Target sequence (a WH1 domain-containing protein from Euteleostomi): LSNSESSICQVRATVMVYDDTNKRWVPVGSDSPAFSRIQIYHNPATNTYRVVGRKMQADQQVVINCPIIKGMKYNQATPNFHQWRDARQVWGLNFGSKDDAALFAKSMMHALEAVSQGSI

Starting nanobody sequence: QVQLVESGGGMVQPGGSLRLSCAASGFTFSIAALSWVRRAPGKGPEWVSTILNSGYVTYYADSVKGRFTISRDNAKNTLYLQMNSLKPEDTALYYCARNRNGEDGKLVIDHWGQGTQVTVSS

Backbone model:
Amino acid sequence: LSNSESSICQVRATVMVYDDTNKRWVPVGSDSPAFSRIQIYHNPATNTYRVVGRKMQADQQVVINCPIIKGMKYNQATPNFHQWRDARQVWGLNFGSKDDAALFAKSMMHALEAVSQGSI
Amino acid sequence: QVQLVESGGGMVQPGGSLRLSCAASGFTFSIAALSWVRRAPGKGPEWVSTILNSGYVTYYADSVKGRFTISRDNAKNTLYLQMNSLKPEDTALYYCARNRNGEDGKLVIDHWGQGTQVTVSS
Repeated sequence: LSNSESSICQVRATVMVYDDTNKRWVPVGSDSPAFSRIQIYHNPATNTYRVVGRKMQADQQVVINCPIIKGMKYNQATPNFHQWRDARQVWGLNFGSKDDAALFAKSMMHALEAVSQGSI
Repeated sequence: QVQLVESGGGMVQPGGSLRLSCAASGFTFSIAALSWVRRAPGKGPEWVSTILNSGYVTYYADSVKGRFTISRDNAKNTLYLQMNSLKPEDTALYYCARNRNGEDGKLVIDHWGQGTQVTVSS
């Protein structure tokens, strides 16, 4: 995480990836139920955005670091579970509150609009 | 007032199946994480499974993985536990429990039901 980036939102969610072999969502980073701190960072020098999630414990392990790129589709599958895919994985976020889910979705849509307008 | 009422327990033979239900009231069900915990005779509580508010995120104790399936119906305010391939060691009083977020991001139980008895024996 560079000092040249700023966070445009901070919410709590459990980070998931979809296991296509077993047709199940699998938590990232822990065998026990826990929430992580999820942020969208903006780099104003490059006008780029990324989703970064860290465990809330002292080691602050990164559980997601996913660029937000032009053409990415953000799916609000339920009010509290949102998903998208990148080149390697289908990511899911389980939000513990509707306010967090709404804030993150608004911030993601802002980032998606910004990257769509600022690039070829 | 928070209420969690379990049902569906009973006696089954080894290898059998049961489906437990937990009817919830007194709180907004769709935003809460929920768990099943069991207490075997002469033993302390053992966490079995947790499902997050969306229904898409589930966790299981190693002793039940592949045999038990937790689920929820947010429209009916009901939590379920499908128990297959039951073994005598699954004999226990099964409790429905509600979770809340702890300060460290871990989930903690803040309310319990009365429990429903499951007995697996010949």

The site on the target spans several strands and their neighboring loops. The strands supply residues such as Thr14, Met16, Trp25, Phe81 and Asn94, while one loop presents Pro33 and Phe35. Residues are numbered sequentially along each chain, without an antibody numbering scheme.

The starting nanobody makes most of its contacts through CDR2. Its Leu52, Tyr56 and Val57 lie against the strands, its Asn53 and Ser54 hydrogen-bond to target Asn94, and its Thr50 and Tyr59 meet target Pro33. In CDR3, Asn101 touches target Phe35, and the backbones of Gly105 and Leu107 pair with that same target loop.

None of these binders has been made or tested, so every structure and binding effect here is computed. Each design adds a mutation to the best sequence so far, called the incumbent, and is compared with it.

Let's talk about A33H. It is predicted to hurt binding to the target, so the starting sequence remains the incumbent. Ala33, in CDR1, has no stable contact with the target, and with histidine there the nanobody cannot be placed reliably. That leaves no new contacts from which to explain the loss.

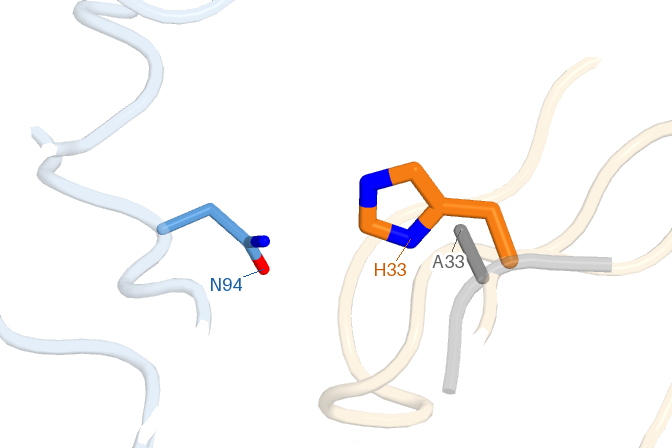
A33H near target Asn94, with the old side chain in gray, the new one in orange and the target in blue. Here and below, any dashes link polar atoms that lie close in one sampled model; some don't hold up in repeat predictions, and the text doesn't count them.

The N101I variant's predicted affinity rises above the incumbent's. In CDR3, Asn101 rests against target Phe35, and isoleucine keeps that contact while also reaching target Arg12. Elsewhere, binder Leu52 gains contact with Phe35, and binder Tyr56 leaves target Trp25. A branched hydrocarbon plausibly suits an aromatic ring and the aliphatic stem of an arginine better than a polar amide does. N101I is carried forward.

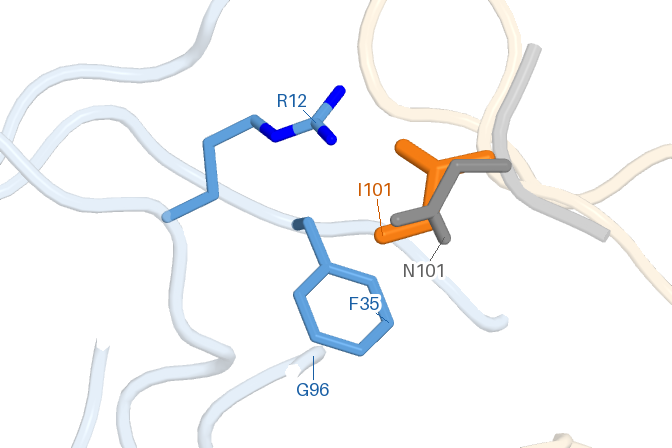
N101I with target Arg12, Phe35 and Gly96.

For binding to the target, V57N is predicted to be very harmful. Val57, in CDR2, sits against target Met16, Phe81 and Asn94, whereas the asparagine design yields no dependable model of the complex. The likely problem is polarity: an amide gives up water when it is buried, and methionine and phenylalanine offer little in return. Val57 stays.

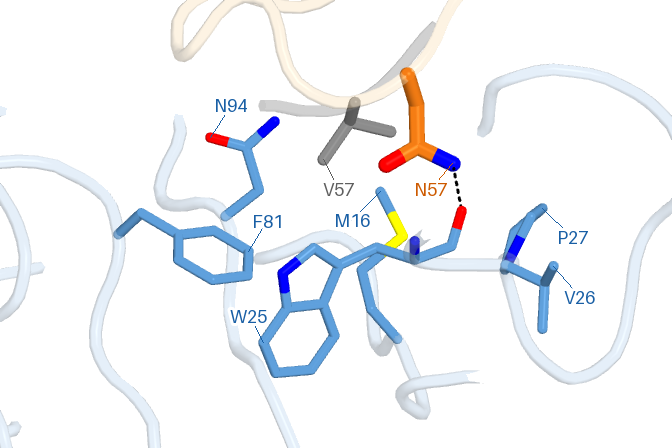
V57N among target Met16, Trp25, Phe81 and Asn94.

Under Y56D, computed affinity for the target goes down sharply. The incumbent's Tyr56, also in CDR2, lies against target Thr78 and Phe81. With aspartate, the binding arrangement becomes uncertain. One reading is that such a short side chain brings a charge close to this surface while offering too little carbon to cover it. The mutation is dropped.

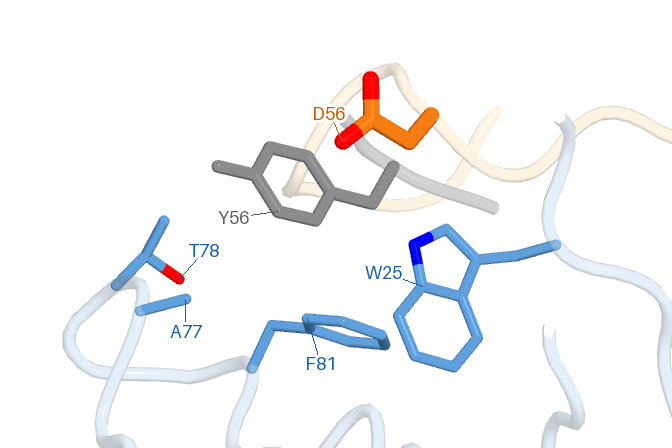
Y56D with target Trp25, Ala77, Thr78 and Phe81.

The expected effect of L107M on affinity is strongly detrimental. Leu107, in CDR3, nestles against target Pro33 and Phe35 and forms a backbone hydrogen bond with Pro33. Methionine is also hydrophobic, yet no trustworthy complex emerges with it. This suggests that leucine's compact, branched shape matters here and that a flexible, unbranched chain is a poor substitute. Leu107 is retained.

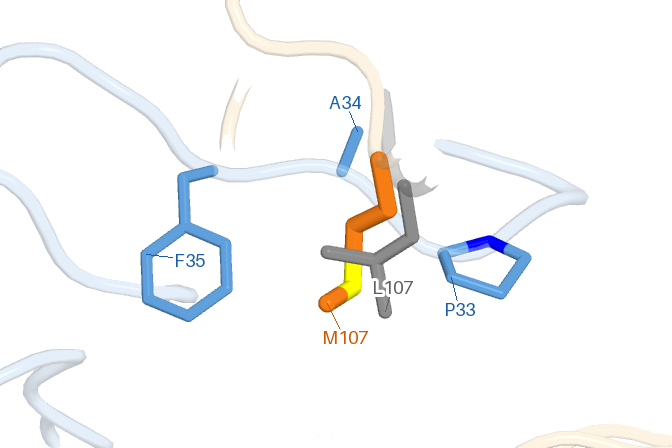
L107M beside target Pro33, Ala34 and Phe35.

Let's talk about L52F. It hurts predicted binding and is not kept. Leu52, in CDR2, contacts target Thr14, Phe35 and Asn94. Phenylalanine preserves these contacts and adds target Pro33, while binder Tyr56 regains target Trp25. The contacts do not explain the decline, a reminder that touching more of the target need not mean fitting it better.

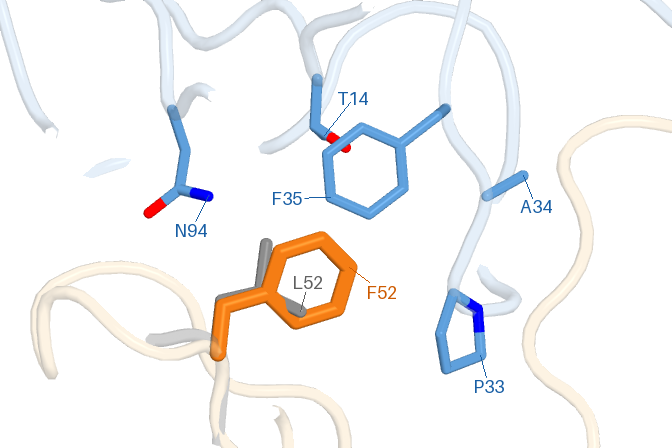
L52F with target Thr14, Pro33, Phe35 and Asn94.

The Y56E variant's modelled affinity stays about level with the incumbent's. Glutamate gives up tyrosine's contact with target Thr78 but still lies against Phe81. Since glutamate and aspartate carry the same charge, charge alone cannot account for the result with Y56D. Glutamate's extra methylene may let it cover the ring while holding its carboxylate toward water. With no clear gain, the incumbent keeps Tyr56.

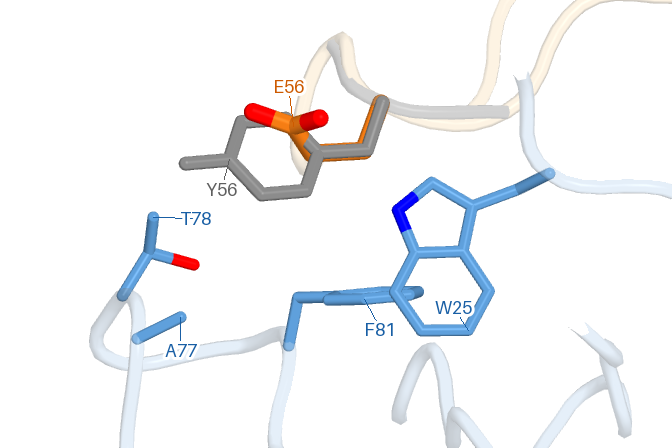
Y56E with target Trp25, Ala77, Thr78 and Phe81.

For binding to the target, D104F is computed to be harmful. Asp104, in CDR3, only grazes target Met56 and Gln57. Phenylalanine brushes the same residues and target Phe35 without settling against any of them. These faint contacts give no clear cause, though a large hydrophobic ring with nowhere to bury itself may be a liability. Asp104 stays.

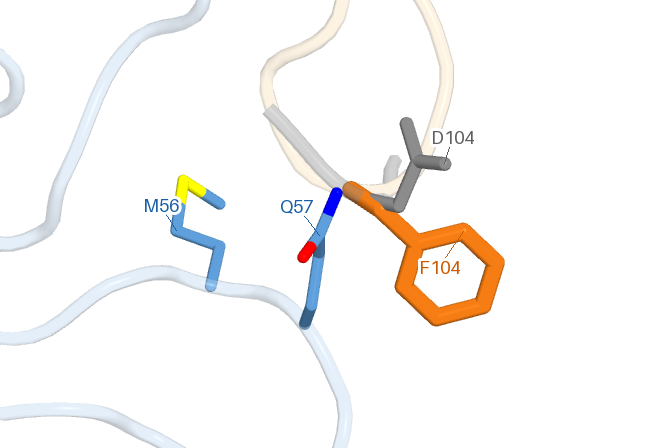
D104F near target Met56 and Gln57.

Under I31D, predicted affinity for the target goes up. Ile31, in CDR1, hardly reaches target Gly96, but aspartate lies against target Ser97 and hydrogen-bonds to the backbone of Lys98. Binder Ser54 also gains contact with target Asn80 and a backbone hydrogen bond to Asn94, while binder Val57 loses target Phe81.

Target Lys98 sits where a loop gives way to a helix. Backbone NH groups at the start of a helix often lack partners, so a carboxylate is probably well suited to this spot. I31D joins N101I in the incumbent.

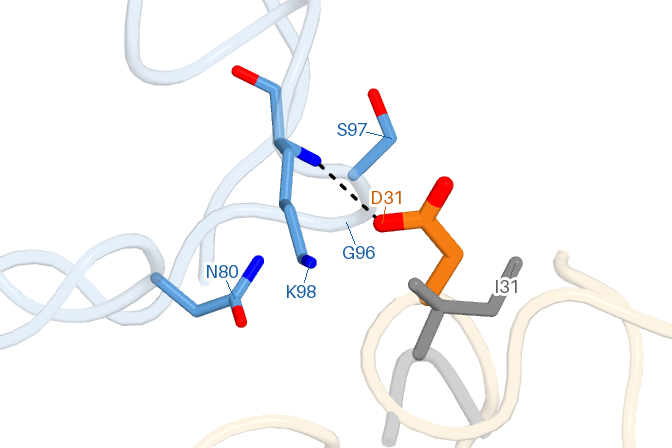
I31D with target Asn80, Gly96, Ser97 and Lys98.

The expected effect of L52T on affinity is severely detrimental. Where leucine spans target Thr14, Phe35 and Asn94, threonine makes only glancing contact with Asn94. Its CDR2 neighbors suffer too: Thr50 loses target Pro33, and Ser54 loses both target Phe81 and its backbone hydrogen bond to Asn94. Hydrophobic bulk at position 52 appears to help seat the surrounding loop. Leucine is retained.

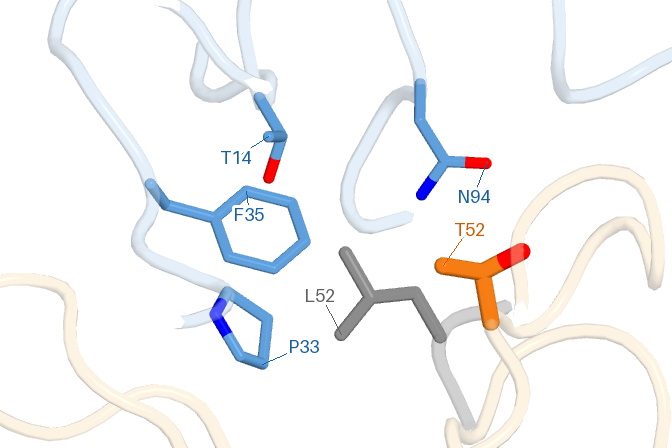
L52T with target Thr14, Pro33, Phe35 and Asn94.

Let's talk about A33H on the current incumbent. It is predicted to help binding greatly and is carried forward. Alanine makes no lasting contact, whereas histidine fits against target Phe35 and Gly96 and hydrogen-bonds to the Gly96 backbone. The binder's framework Trp47 now meets target Pro33, although binder Leu52 loses target Thr14 and binder Ser54 loses its backbone hydrogen bond to Asn94.

The same mutation is unfavorable in the starting sequence, which lacks only N101I and I31D. Those mutations may position the binder's loops so that histidine can reach its partners, but the designs do not show whether one or both are needed. A mutation's value depends on the sequence around it.

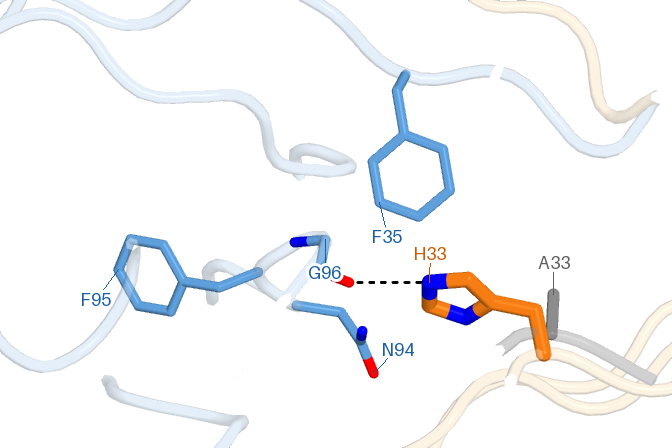
A33H with target Phe35, Asn94, Phe95 and Gly96.

The H33Y variant's predicted affinity sinks below the incumbent's. Tyrosine reproduces histidine's contacts with target Phe35 and Gly96, including the hydrogen bond, and binder Leu52 recovers target Thr14. However, binder Asp31 loses its hold on target Ser97 and Lys98, along with its hydrogen bond to the Lys98 backbone. The longer side chain may satisfy its own partners at the cost of displacing its CDR1 neighbor. His33 stays.

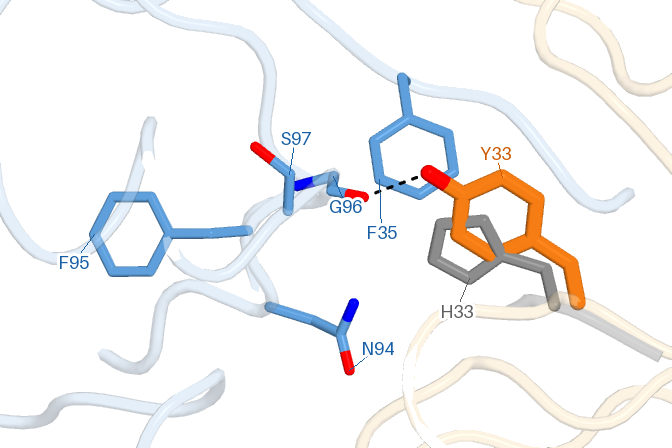
H33Y with target Phe35, Asn94, Gly96 and Ser97.

For binding to the target, S30Y is predicted to be largely inconsequential. Ser30, in CDR1, hydrogen-bonds to target Lys98 and, through its backbone, to target Asn80. Tyrosine trades these bonds for packing against Lys98, while binder Asp31 picks up a hydrogen bond to Asn80. The gains and losses seem to cancel, and Ser30 remains.

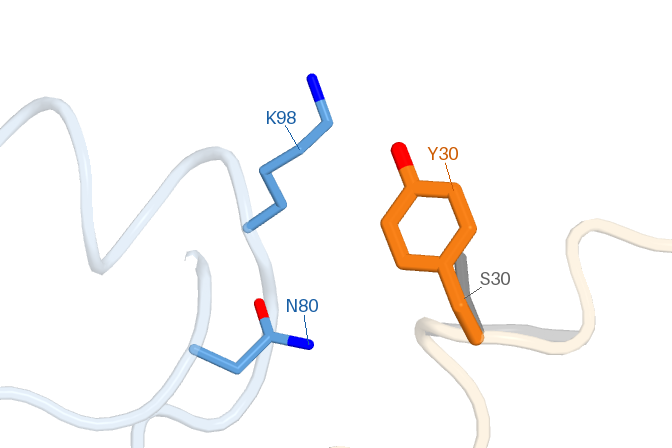
S30Y beside target Asn80 and Lys98.

Under D104G, computed affinity for the target holds steady. Aspartate only skims target Met56 and Gln57, and glycine is similarly marginal there and at target Phe35. Removing the side chain at so little cost suggests that it contributes little to the interface. The incumbent is unchanged.

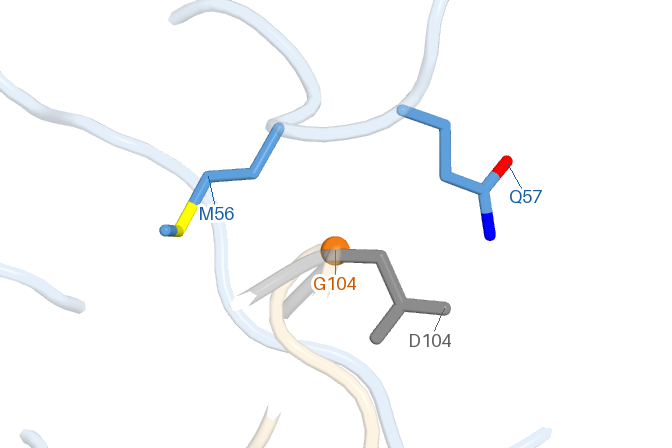
D104G near target Met56 and Gln57.

No real effect on affinity is expected from D104N. Asparagine keeps roughly the shape of aspartate without its charge, and it makes the same faint contacts with target Met56 and Gln57. The negative charge therefore looks dispensable, but removing it brings no advantage, so Asp104 is kept.

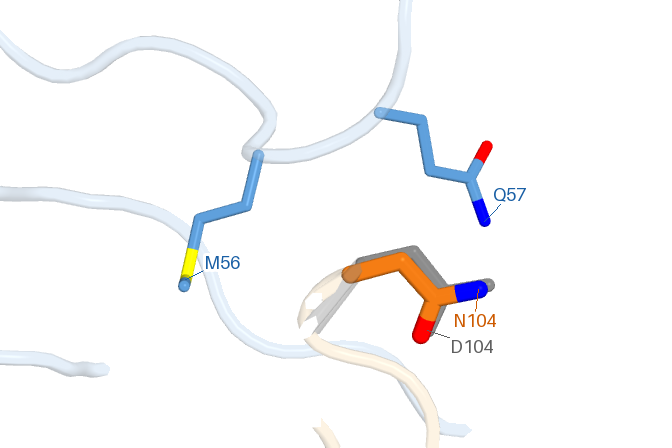
D104N near target Met56 and Gln57.

Let's talk about L52S. It is predicted to hurt binding badly. In this incumbent, Leu52 lies against target Phe35 and Asn94. Serine forms a hydrogen bond to Asn94 but loses the packing against both. As with threonine, a small polar side chain seems unable to replace leucine's nonpolar surface, even when it finds a partner. The mutation is dropped.

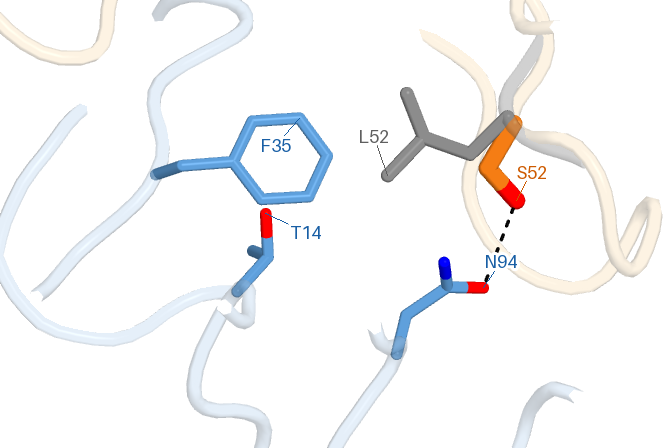
L52S with target Thr14, Phe35 and Asn94.

The L52F variant's predicted affinity, on the current sequence, stays about level with the incumbent's. Phenylalanine keeps leucine's contacts with target Phe35 and Asn94 and adds Thr14 and Pro33. It touches the same residues in the earlier, unfavorable L52F design, so those contacts do not explain the difference. With I31D and A33H present, the interface may accommodate the ring more easily, but there is no clear gain and Leu52 stays.

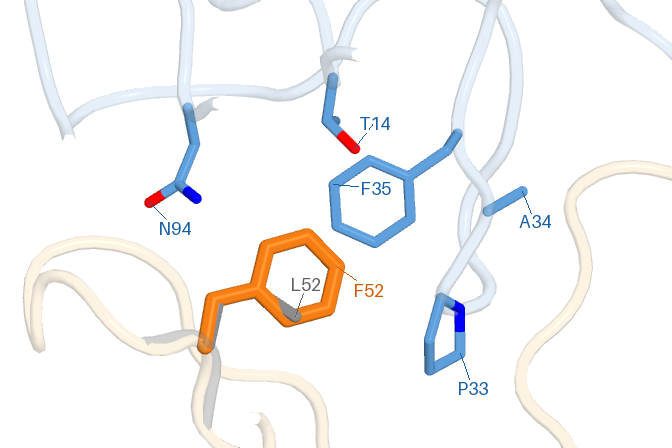
L52F with target Thr14, Pro33, Phe35 and Asn94.

The best design overall is I31D/A33H/N101I. It is predicted to bind far better than the starting nanobody, and its interface is modelled with confidence.

Final nanobody sequence: QVQLVESGGGMVQPGGSLRLSCAASGFTFSDAHLSWVRRAPGKGPEWVSTILNSGYVTYYADSVKGRFTISRDNAKNTLYLQMNSLKPEDTALYYCARNRIGEDGKLVIDHWGQGTQVTVSS

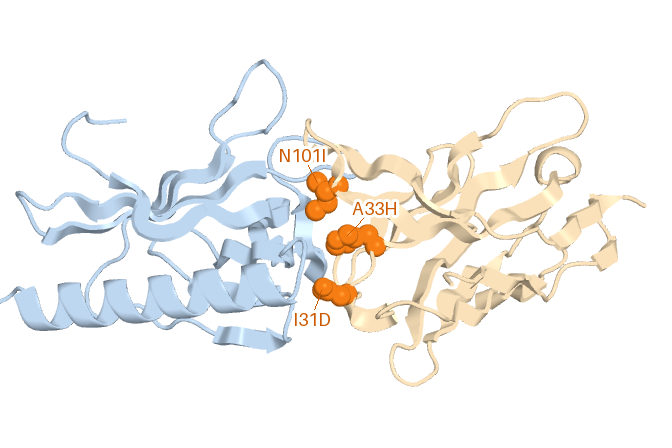
The whole final complex, with the target in pale blue, the binder in pale orange and the I31D/A33H/N101I side chains as orange spheres.

Against this target, the predictions favor a binder that surrounds target Pro33 and Phe35 with well-fitted, mostly nonpolar side chains. Binder Leu52, Ile101 and Leu107 gather around Phe35, while Trp47, Thr50, Tyr59 and Leu107 cover Pro33, and Gly105 pairs with the loop's backbone. Position 101 does better with isoleucine than with asparagine, and position 107 much better with leucine than with methionine. Position 52 calls for hydrophobic bulk, with phenylalanine at best matching leucine.

Over the target's strands, the favored binder keeps hydrophobic Val57 against target Met16 and has a side chain at position 56 long enough to lie on target Phe81, whether tyrosine or glutamate. Binder Asn53 and Ser54 supply hydrogen bonds to target Asn94, though no design varies them.

In CDR1, the predictions favor polar side chains that engage the target's backbone: aspartate at position 31 for target Lys98, and histidine at position 33 for target Gly96. The histidine's benefit appears with Asp31 and Ile101 already in place. Binder position 30 tolerates tyrosine, and position 104 tolerates glycine or asparagine, without clear benefit.

The predictions argue against small polar residues at binder positions 52 and 57, aspartate at 56, methionine at 107 and phenylalanine at the peripheral position 104. They also disfavor enlarging His33 to tyrosine, which keeps its own contacts while binder Asp31 loses its grip on the start of the target's helix.